# Edits to a minibinder against a periplasmic heavy metal sensor

The target was a periplasmic heavy metal sensor from Hymenobacter.

Target sequence: MKNFATILLLCSMCYVGSAQPAAPADGSRMTDRAKAMTRQMAEKLPLSEGQYVKVRQLNLRLLTETADVRKQFADDATALDEALANVQMRYEWDLATILRPRQMALYDQSKMSMTAVNLQ

Starting binder sequence: SDEEERIRRRLKRIVMRAIMKLRVMLRYLEEQEEEEGPSPESEAIKAILEILIAILEYILEILSQ

Predicted structure:
Amino acid sequence: MKNFATILLLCSMCYVGSAQPAAPADGSRMTDRAKAMTRQMAEKLPLSEGQYVKVRQLNLRLLTETADVRKQFADDATALDEALANVQMRYEWDLATILRPRQMALYDQSKMSMTAVNLQ
Amino acid sequence: SDEEERIRRRLKRIVMRAIMKLRVMLRYLEEQEEEEGPSPESEAIKAILEILIAILEYILEILSQ
Repeated sequence: MKNFATILLLCSMCYVGSAQPAAPADGSRMTDRAKAMTRQMAEKLPLSEGQYVKVRQLNLRLLTETADVRKQFADDATALDEALANVQMRYEWDLATILRPRQMALYDQSKMSMTAVNLQ
Repeated sequence: SDEEERIRRRLKRIVMRAIMKLRVMLRYLEEQEEEEGPSPESEAIKAILEILIAILEYILEILSQ
């Protein structure tokens, strides 16, 4: 009975009209940025599969906290600098618990190299 | 004062970074000992690092008050 299958399909579409599509939220955008950041890090810093997942989660926290700090202290450059330094210190503190010592050394070198390139 | 509090927070970060680097060095020596076995030199360096970390952790506790 093709007509019944067609009716059921149309009824399902009516119900789907109330479905909640996963709208891109700021969290979803930050997740994509964290993935990209982690991929860029992995190009210079070989990570195991377990490390990669943990570092991505930590990078997401870094990006989220950075964005929150920039909103909170938008009008106070001194307070902003202090808050960003705290975010970065917490990130590196936790990163050092995930990475092996040689990987942490490579991270430090990569961070300094990127800074030198940015300064020109 | 606000200036004193900013100085305290900056000193706290400096101490935290020092602790982090010393802990990374300590873990490096522990990994070397797992691969090559302990030596009197590595054990002496580890003992020094542990003392420095303990001192810095005490300073960090004071700065956090």

All structures and outcomes described here were predicted by computation, and none was checked by experiment.

## The first binder helix and its contacts from target Glu82 to Pro101

R13Y+E31W was predicted to be a large impairment of binding. In the starting binder, Arg13 formed a salt bridge with target Glu82, hydrogen-bonded to Asn86 and lay against Ala85, Asn86 and Met89. Binder Glu31 paired with target Arg100 and rested on Pro101. The variant could not be placed reliably on the target. Trading both charge pairs for aromatic rings was a plausible cause, although the edits could not be judged separately.

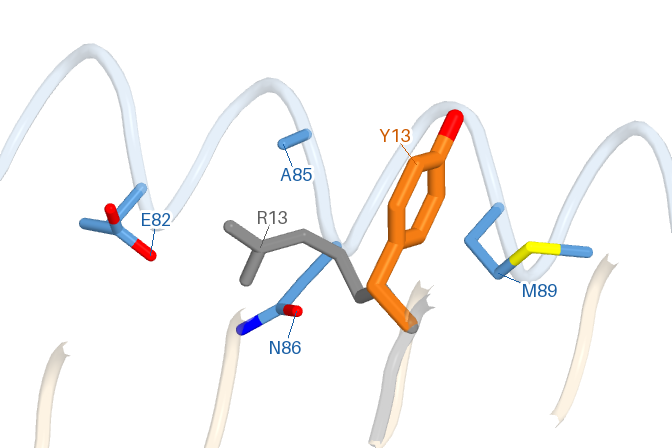
R13Y, with the variant overlaid on the starting pose, showing the old side chain in gray, the new one in orange and target Glu82, Ala85, Asn86 and Met89 in blue. In every panel, a dashed line is a polar contact in that particular model; some don't hold up in repeat predictions, and the text doesn't count them.

There was reason to expect that R9L+R17V made binding weaker than that of the parent sequence, still the starting design. Binder Arg9 had grazed target Glu82, whereas Leu9 made no persistent contact. Binder Arg17 had rested against target Met89, which the shorter Val17 scarcely reached. Reduced packing and the loss of positive charge near an acidic residue may both have contributed.

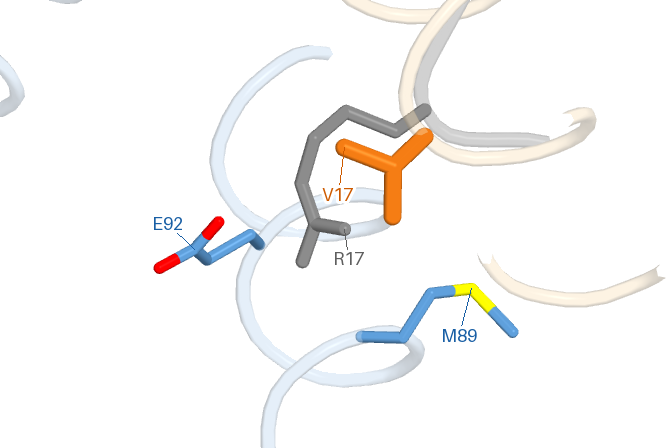
R17V beside target Met89 and Glu92.

The predicted affinity of the R17I+I19W variant, set against the parent sequence, came out far behind. Binder Arg17 and Ile19 had lain against target Met89 and Trp93, respectively, and no dependable complex was obtained after the edits. Isoleucine may have lacked reach at position 17, or tryptophan may have been too bulky beside the target's indole ring.

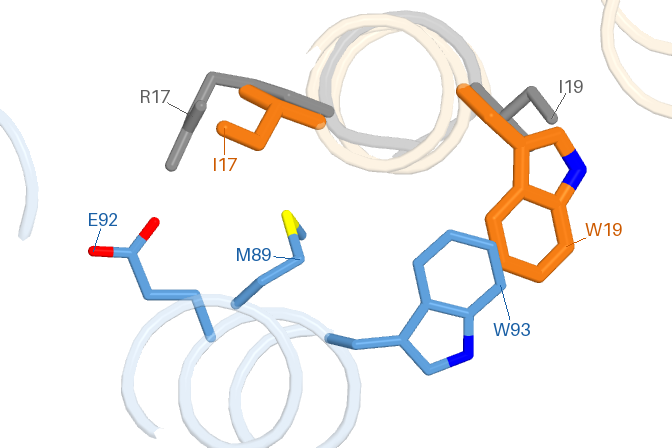
R17I+I19W overlaid on the parent pose, with target Met89, Glu92 and Trp93.

Modelled binding after M16W+R23V was far worse than that of the parent sequence. Binder Met16 had spanned target Met89 and Trp93, and binder Arg23 had also leaned on Trp93. The variant's placement was uncertain. Both original side chains were long and flexible, and a rigid ring and a short branched group perhaps could not follow the same surface.

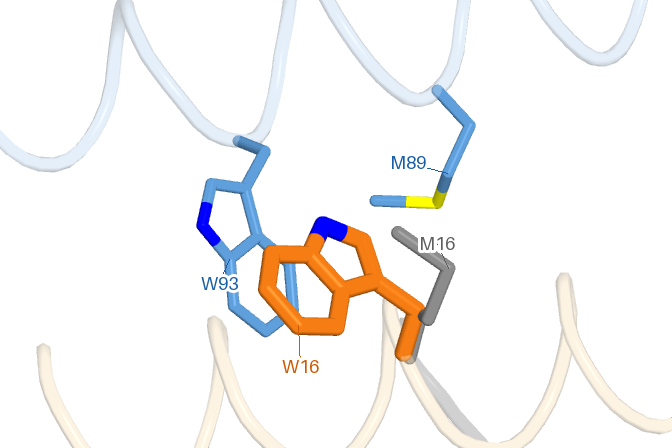
M16W overlaid on the parent pose, with target Met89 and Trp93.

Following R6K+R23E, the target was expected to be bound far less well than by the parent sequence. Binder Arg6 had only brushed target Thr78 and Glu82, while binder Arg23 lay against Trp93. No trustworthy binding mode emerged. Lysine preserved the charge at position 6, so R23E was the likelier, though unproven, cause: an aromatic face generally suits arginine better than a carboxylate.

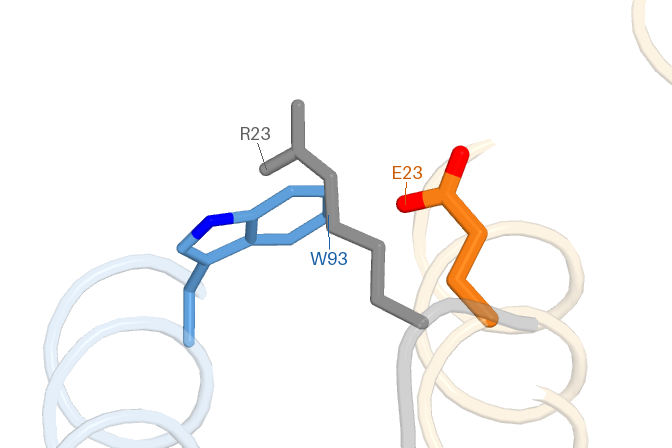
R23E beside target Trp93.

After R9H+R13W, the computed affinity was much lower. The edits removed both the light contact of binder Arg9 with target Glu82 and the arginine at position 13 that bonded to Glu82 and Asn86. The new contacts could not be established, but neither tryptophan nor a mostly neutral histidine was likely to replace the attraction to the target's carboxylate.

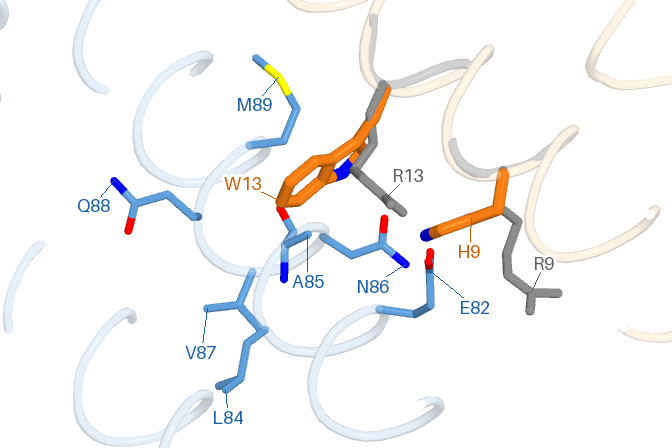
R9H+R13W overlaid on the parent pose, with target residues including Glu82, Ala85, Asn86 and Met89.

## Around target Met89 and Trp93

M16A+M20L was, by prediction, a probable impairment. Binder Ala16 retained only glancing contact with target Met89 and Trp93, against which Met16 had packed. At binder position 20, methionine had covered target Glu92, Trp93 and Ala96, while leucine covered Met89, Glu92 and Trp93. Since leucine stayed engaged, the contacts pointed more toward the truncation at position 16.

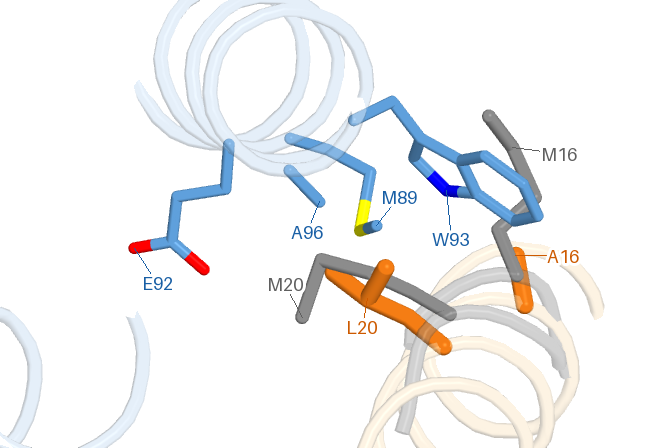
M16A+M20L with target Met89, Glu92, Trp93 and Ala96.

There was reason to expect much weaker binding from M16F+Y28K. Binder Met16 had contacted target Met89 and Trp93, and binder Tyr28 had lain over Pro101 and Arg102. The variant had no well-defined position. Phenylalanine may have fitted poorly, while lysine gave up a ring suited to packing against proline and may have been repelled by target Arg102.

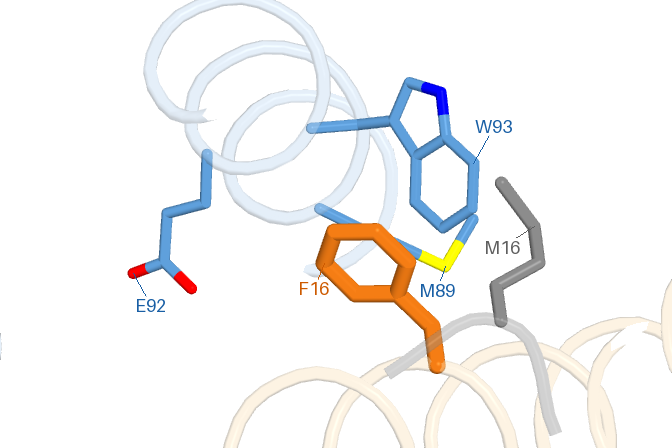
M16F with target Met89, Glu92 and Trp93.

Set against the parent sequence, the computed affinity of R13N+R17P fell far behind. The arginines had engaged the target from Glu82 to Met89, and their replacements yielded no reliable complex. Binder Asn13 was shorter and could not form a salt bridge, and Pro17, lacking a backbone amide hydrogen, probably disturbed the binding helix.

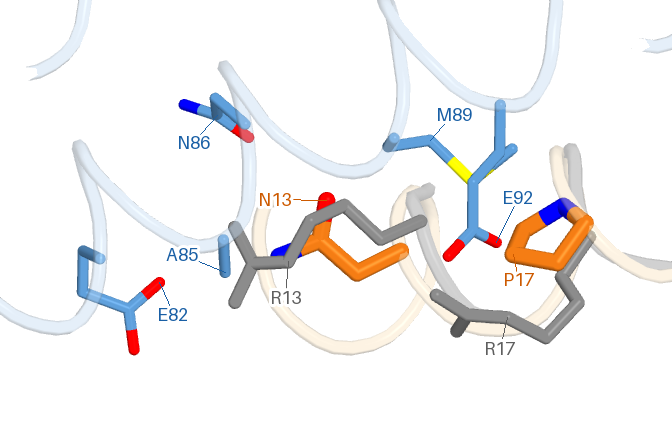
R13N+R17P overlaid on the parent pose, with target Glu82, Ala85, Asn86, Met89 and Glu92.

Binding after I19R+E35I was predicted to be far worse than that of the parent sequence. Binder Ile19 had sat against target Trp93, and binder Glu35 had just reached Arg102. The bound arrangement was left unresolved. Placing a charge at a hydrophobic contact, or removing an acid near the target's basic loop, could have been responsible.

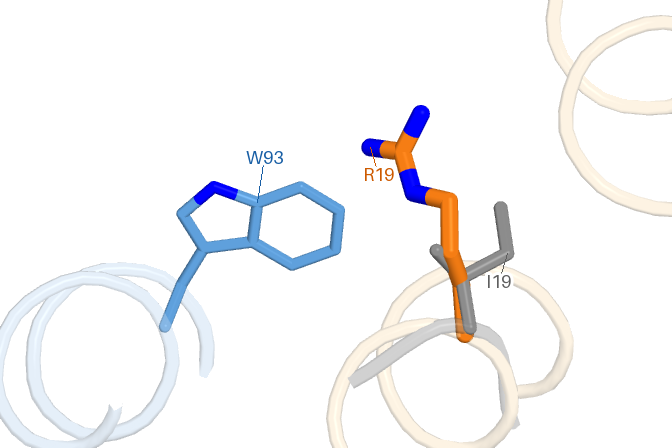
I19R overlaid on the parent pose, with target Trp93.

## The margins and centre of the binding face

Following K12M+E36H, the target was expected to be bound better than by the parent sequence. Neither position, both on the first binder helix, made lasting contact with the target before or after, so the contacts did not explain the gain. Both edits were carried forward into the new parent sequence.

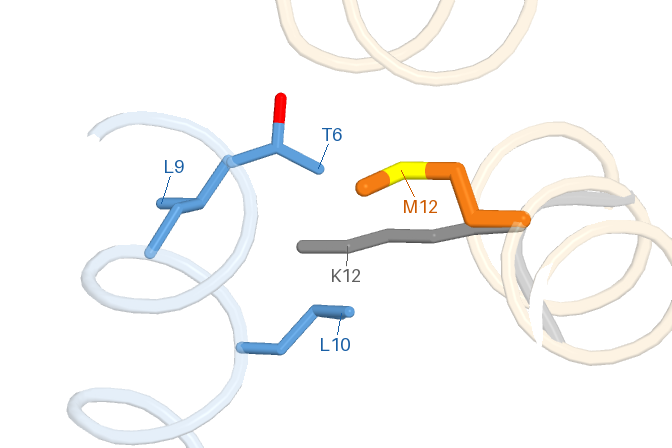
K12M, with the previous binder overlaid on the new pose, near target Thr6, Leu9 and Leu10.

After R13H+E31F, the predicted affinity was much lower. The new parent sequence had retained the salt bridges from binder Arg13 to target Glu82 and from binder Glu31 to target Arg100. The variant could not be positioned with confidence. As with R13Y+E31W, ring side chains appeared unable to stand in for this pair of charges.

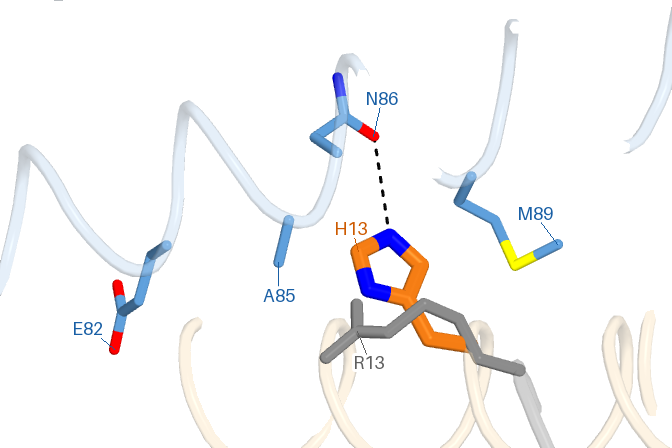
R13H with target Glu82, Ala85, Asn86 and Met89.

M16Y+R17L was modelled as a large impairment. Binder Met16 had packed against target Met89 and Trp93, while binder Arg17 only skimmed Met89 in this parent sequence. No credible complex resulted. Tryptophan, phenylalanine and tyrosine at position 16 had now each accompanied a large loss, suggesting little room for a ring, although each came with another edit.

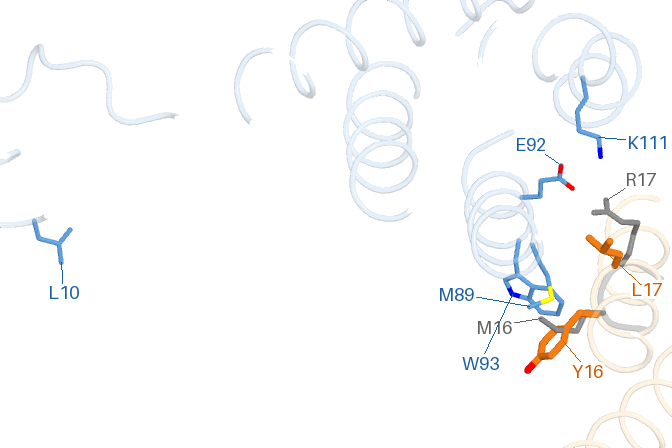
M16Y+R17L with target Leu10, Met89, Glu92, Trp93 and Lys111.

There was reason to expect that R17M+M20L made binding much stronger. Where binder Arg17 had hardly met target Met89, Met17 settled against both Met89 and Glu92. Binder Leu20 kept contact with target Glu92 and Trp93 but gave up Ala96 and Met104. Elsewhere, binder Arg13 lost its salt bridge with target Glu82, and binder Met16 lost its contact with Trp93.

A long, unbranched, nonpolar side chain at position 17 plausibly suited target Met89 and the aliphatic part of Glu92. M20L had earlier accompanied a loss when paired with M16A, which hinted at a larger role for Met17, but neither edit was tested alone. Both were carried forward into the parent sequence.

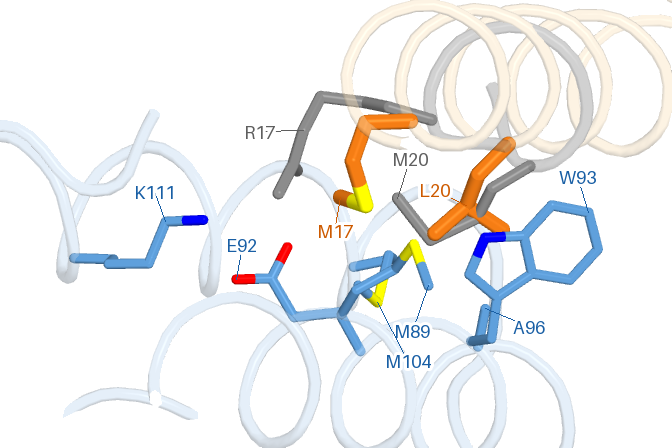
R17M+M20L with target residues including Met89, Glu92, Trp93, Ala96 and Met104.

## Outlying positions and contacts with the target's Arg100 and Pro101

The predicted affinity of E5D+E57L, set against the parent sequence, came out about even. Binder positions 5, on the first helix, and 57, on the second, had no sustained target contact in either form. Binder Arg13 regained its salt bridge with target Glu82 and lost its hydrogen bond to Asn86, suggesting that it could exchange polar partners at little cost. The edits were not retained.

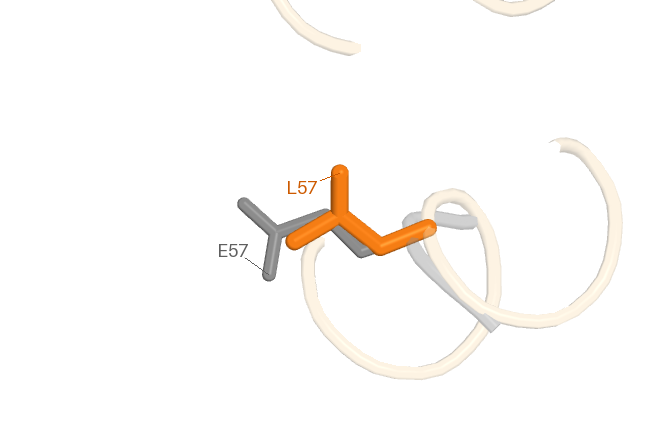
E57L, with no target residue near enough to be drawn.

Computed binding after M17I+Y28I was far worse than that of the parent sequence. Binder Met17 had lain along target Met89 and Glu92, and binder Tyr28 against Pro101. The variant's contacts could not be assigned. Isoleucine was nonpolar but shorter and branched near the backbone, so reach and shape probably mattered at one or both sites.

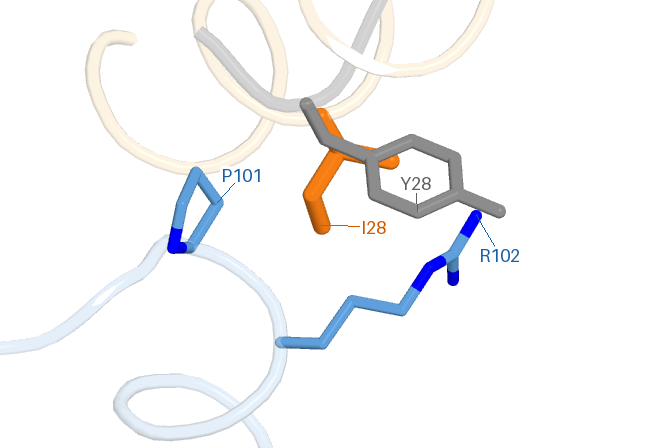
Y28I beside target Pro101 and Arg102.

Following R13N+E31V, the target was predicted to be bound far more weakly than by the parent sequence. Binder Arg13 had hydrogen-bonded to target Asn86 and stretched across Ala85, Asn86 and Met89, while binder Glu31 paired with Arg100 and touched Pro101. No reliable placement was found. Because Arg13 had no salt bridge in this parent sequence, the loss probably reflected its other contacts, the charge pair of Glu31, or both.

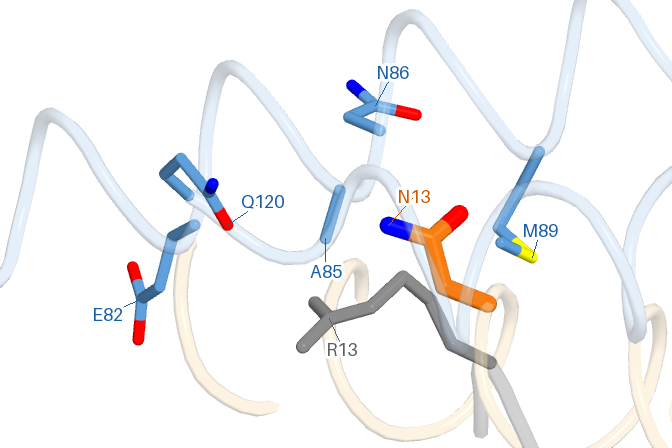
R13N with target Glu82, Ala85, Asn86, Met89 and Gln120.

## The whole interface

The best design carried K12M+R17M+M20L+E36H. It was predicted to bind far better than the starting design, with a confidently modelled interface.

Final binder sequence: SDEEERIRRRLMRIVMMAILKLRVMLRYLEEQEEEHGPSPESEAIKAILEILIAILEYILEILSQ

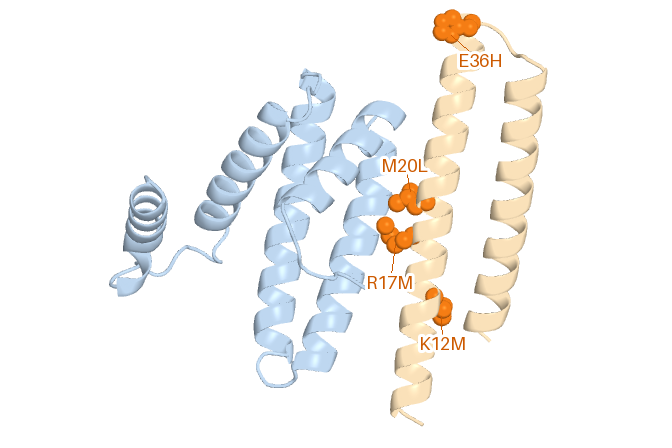
The final complex, with the target in pale blue, the binder in pale orange and the side chains that differ from the start as orange spheres.

The predictions favored a binding helix with a nonpolar centre and charged flanks. In the centre, binder Met16 and Met17 covered target Met89, Met17 and Leu20 lay against target Glu92, and binder Ile19, Leu20 and Arg23 surrounded target Trp93. Flexible methionines were preferred at positions 16 and 17, with aliphatic side chains at 19 and 20 and arginine at 23.

On one flank, the favored design presented arginines, with binder Arg13 hydrogen-bonded to target Asn86 and binder Arg9 paired with Glu82. On the other, binder Val24, Arg27, Tyr28 and Glu31 gathered around target Pro101. Salt bridges joined binder Glu31 to target Arg100 and binder Lys21 to target Asp108, and binder Arg27 hydrogen-bonded to the backbone of target Ala96.

The predictions disfavored variants that replaced binder Arg9, Arg13, Ile19, Arg23, Tyr28 or Glu31, put an aromatic residue or alanine at position 16, or put a branched aliphatic residue or proline at position 17. Because every variant carried two edits, these preferences for individual positions remained inferences.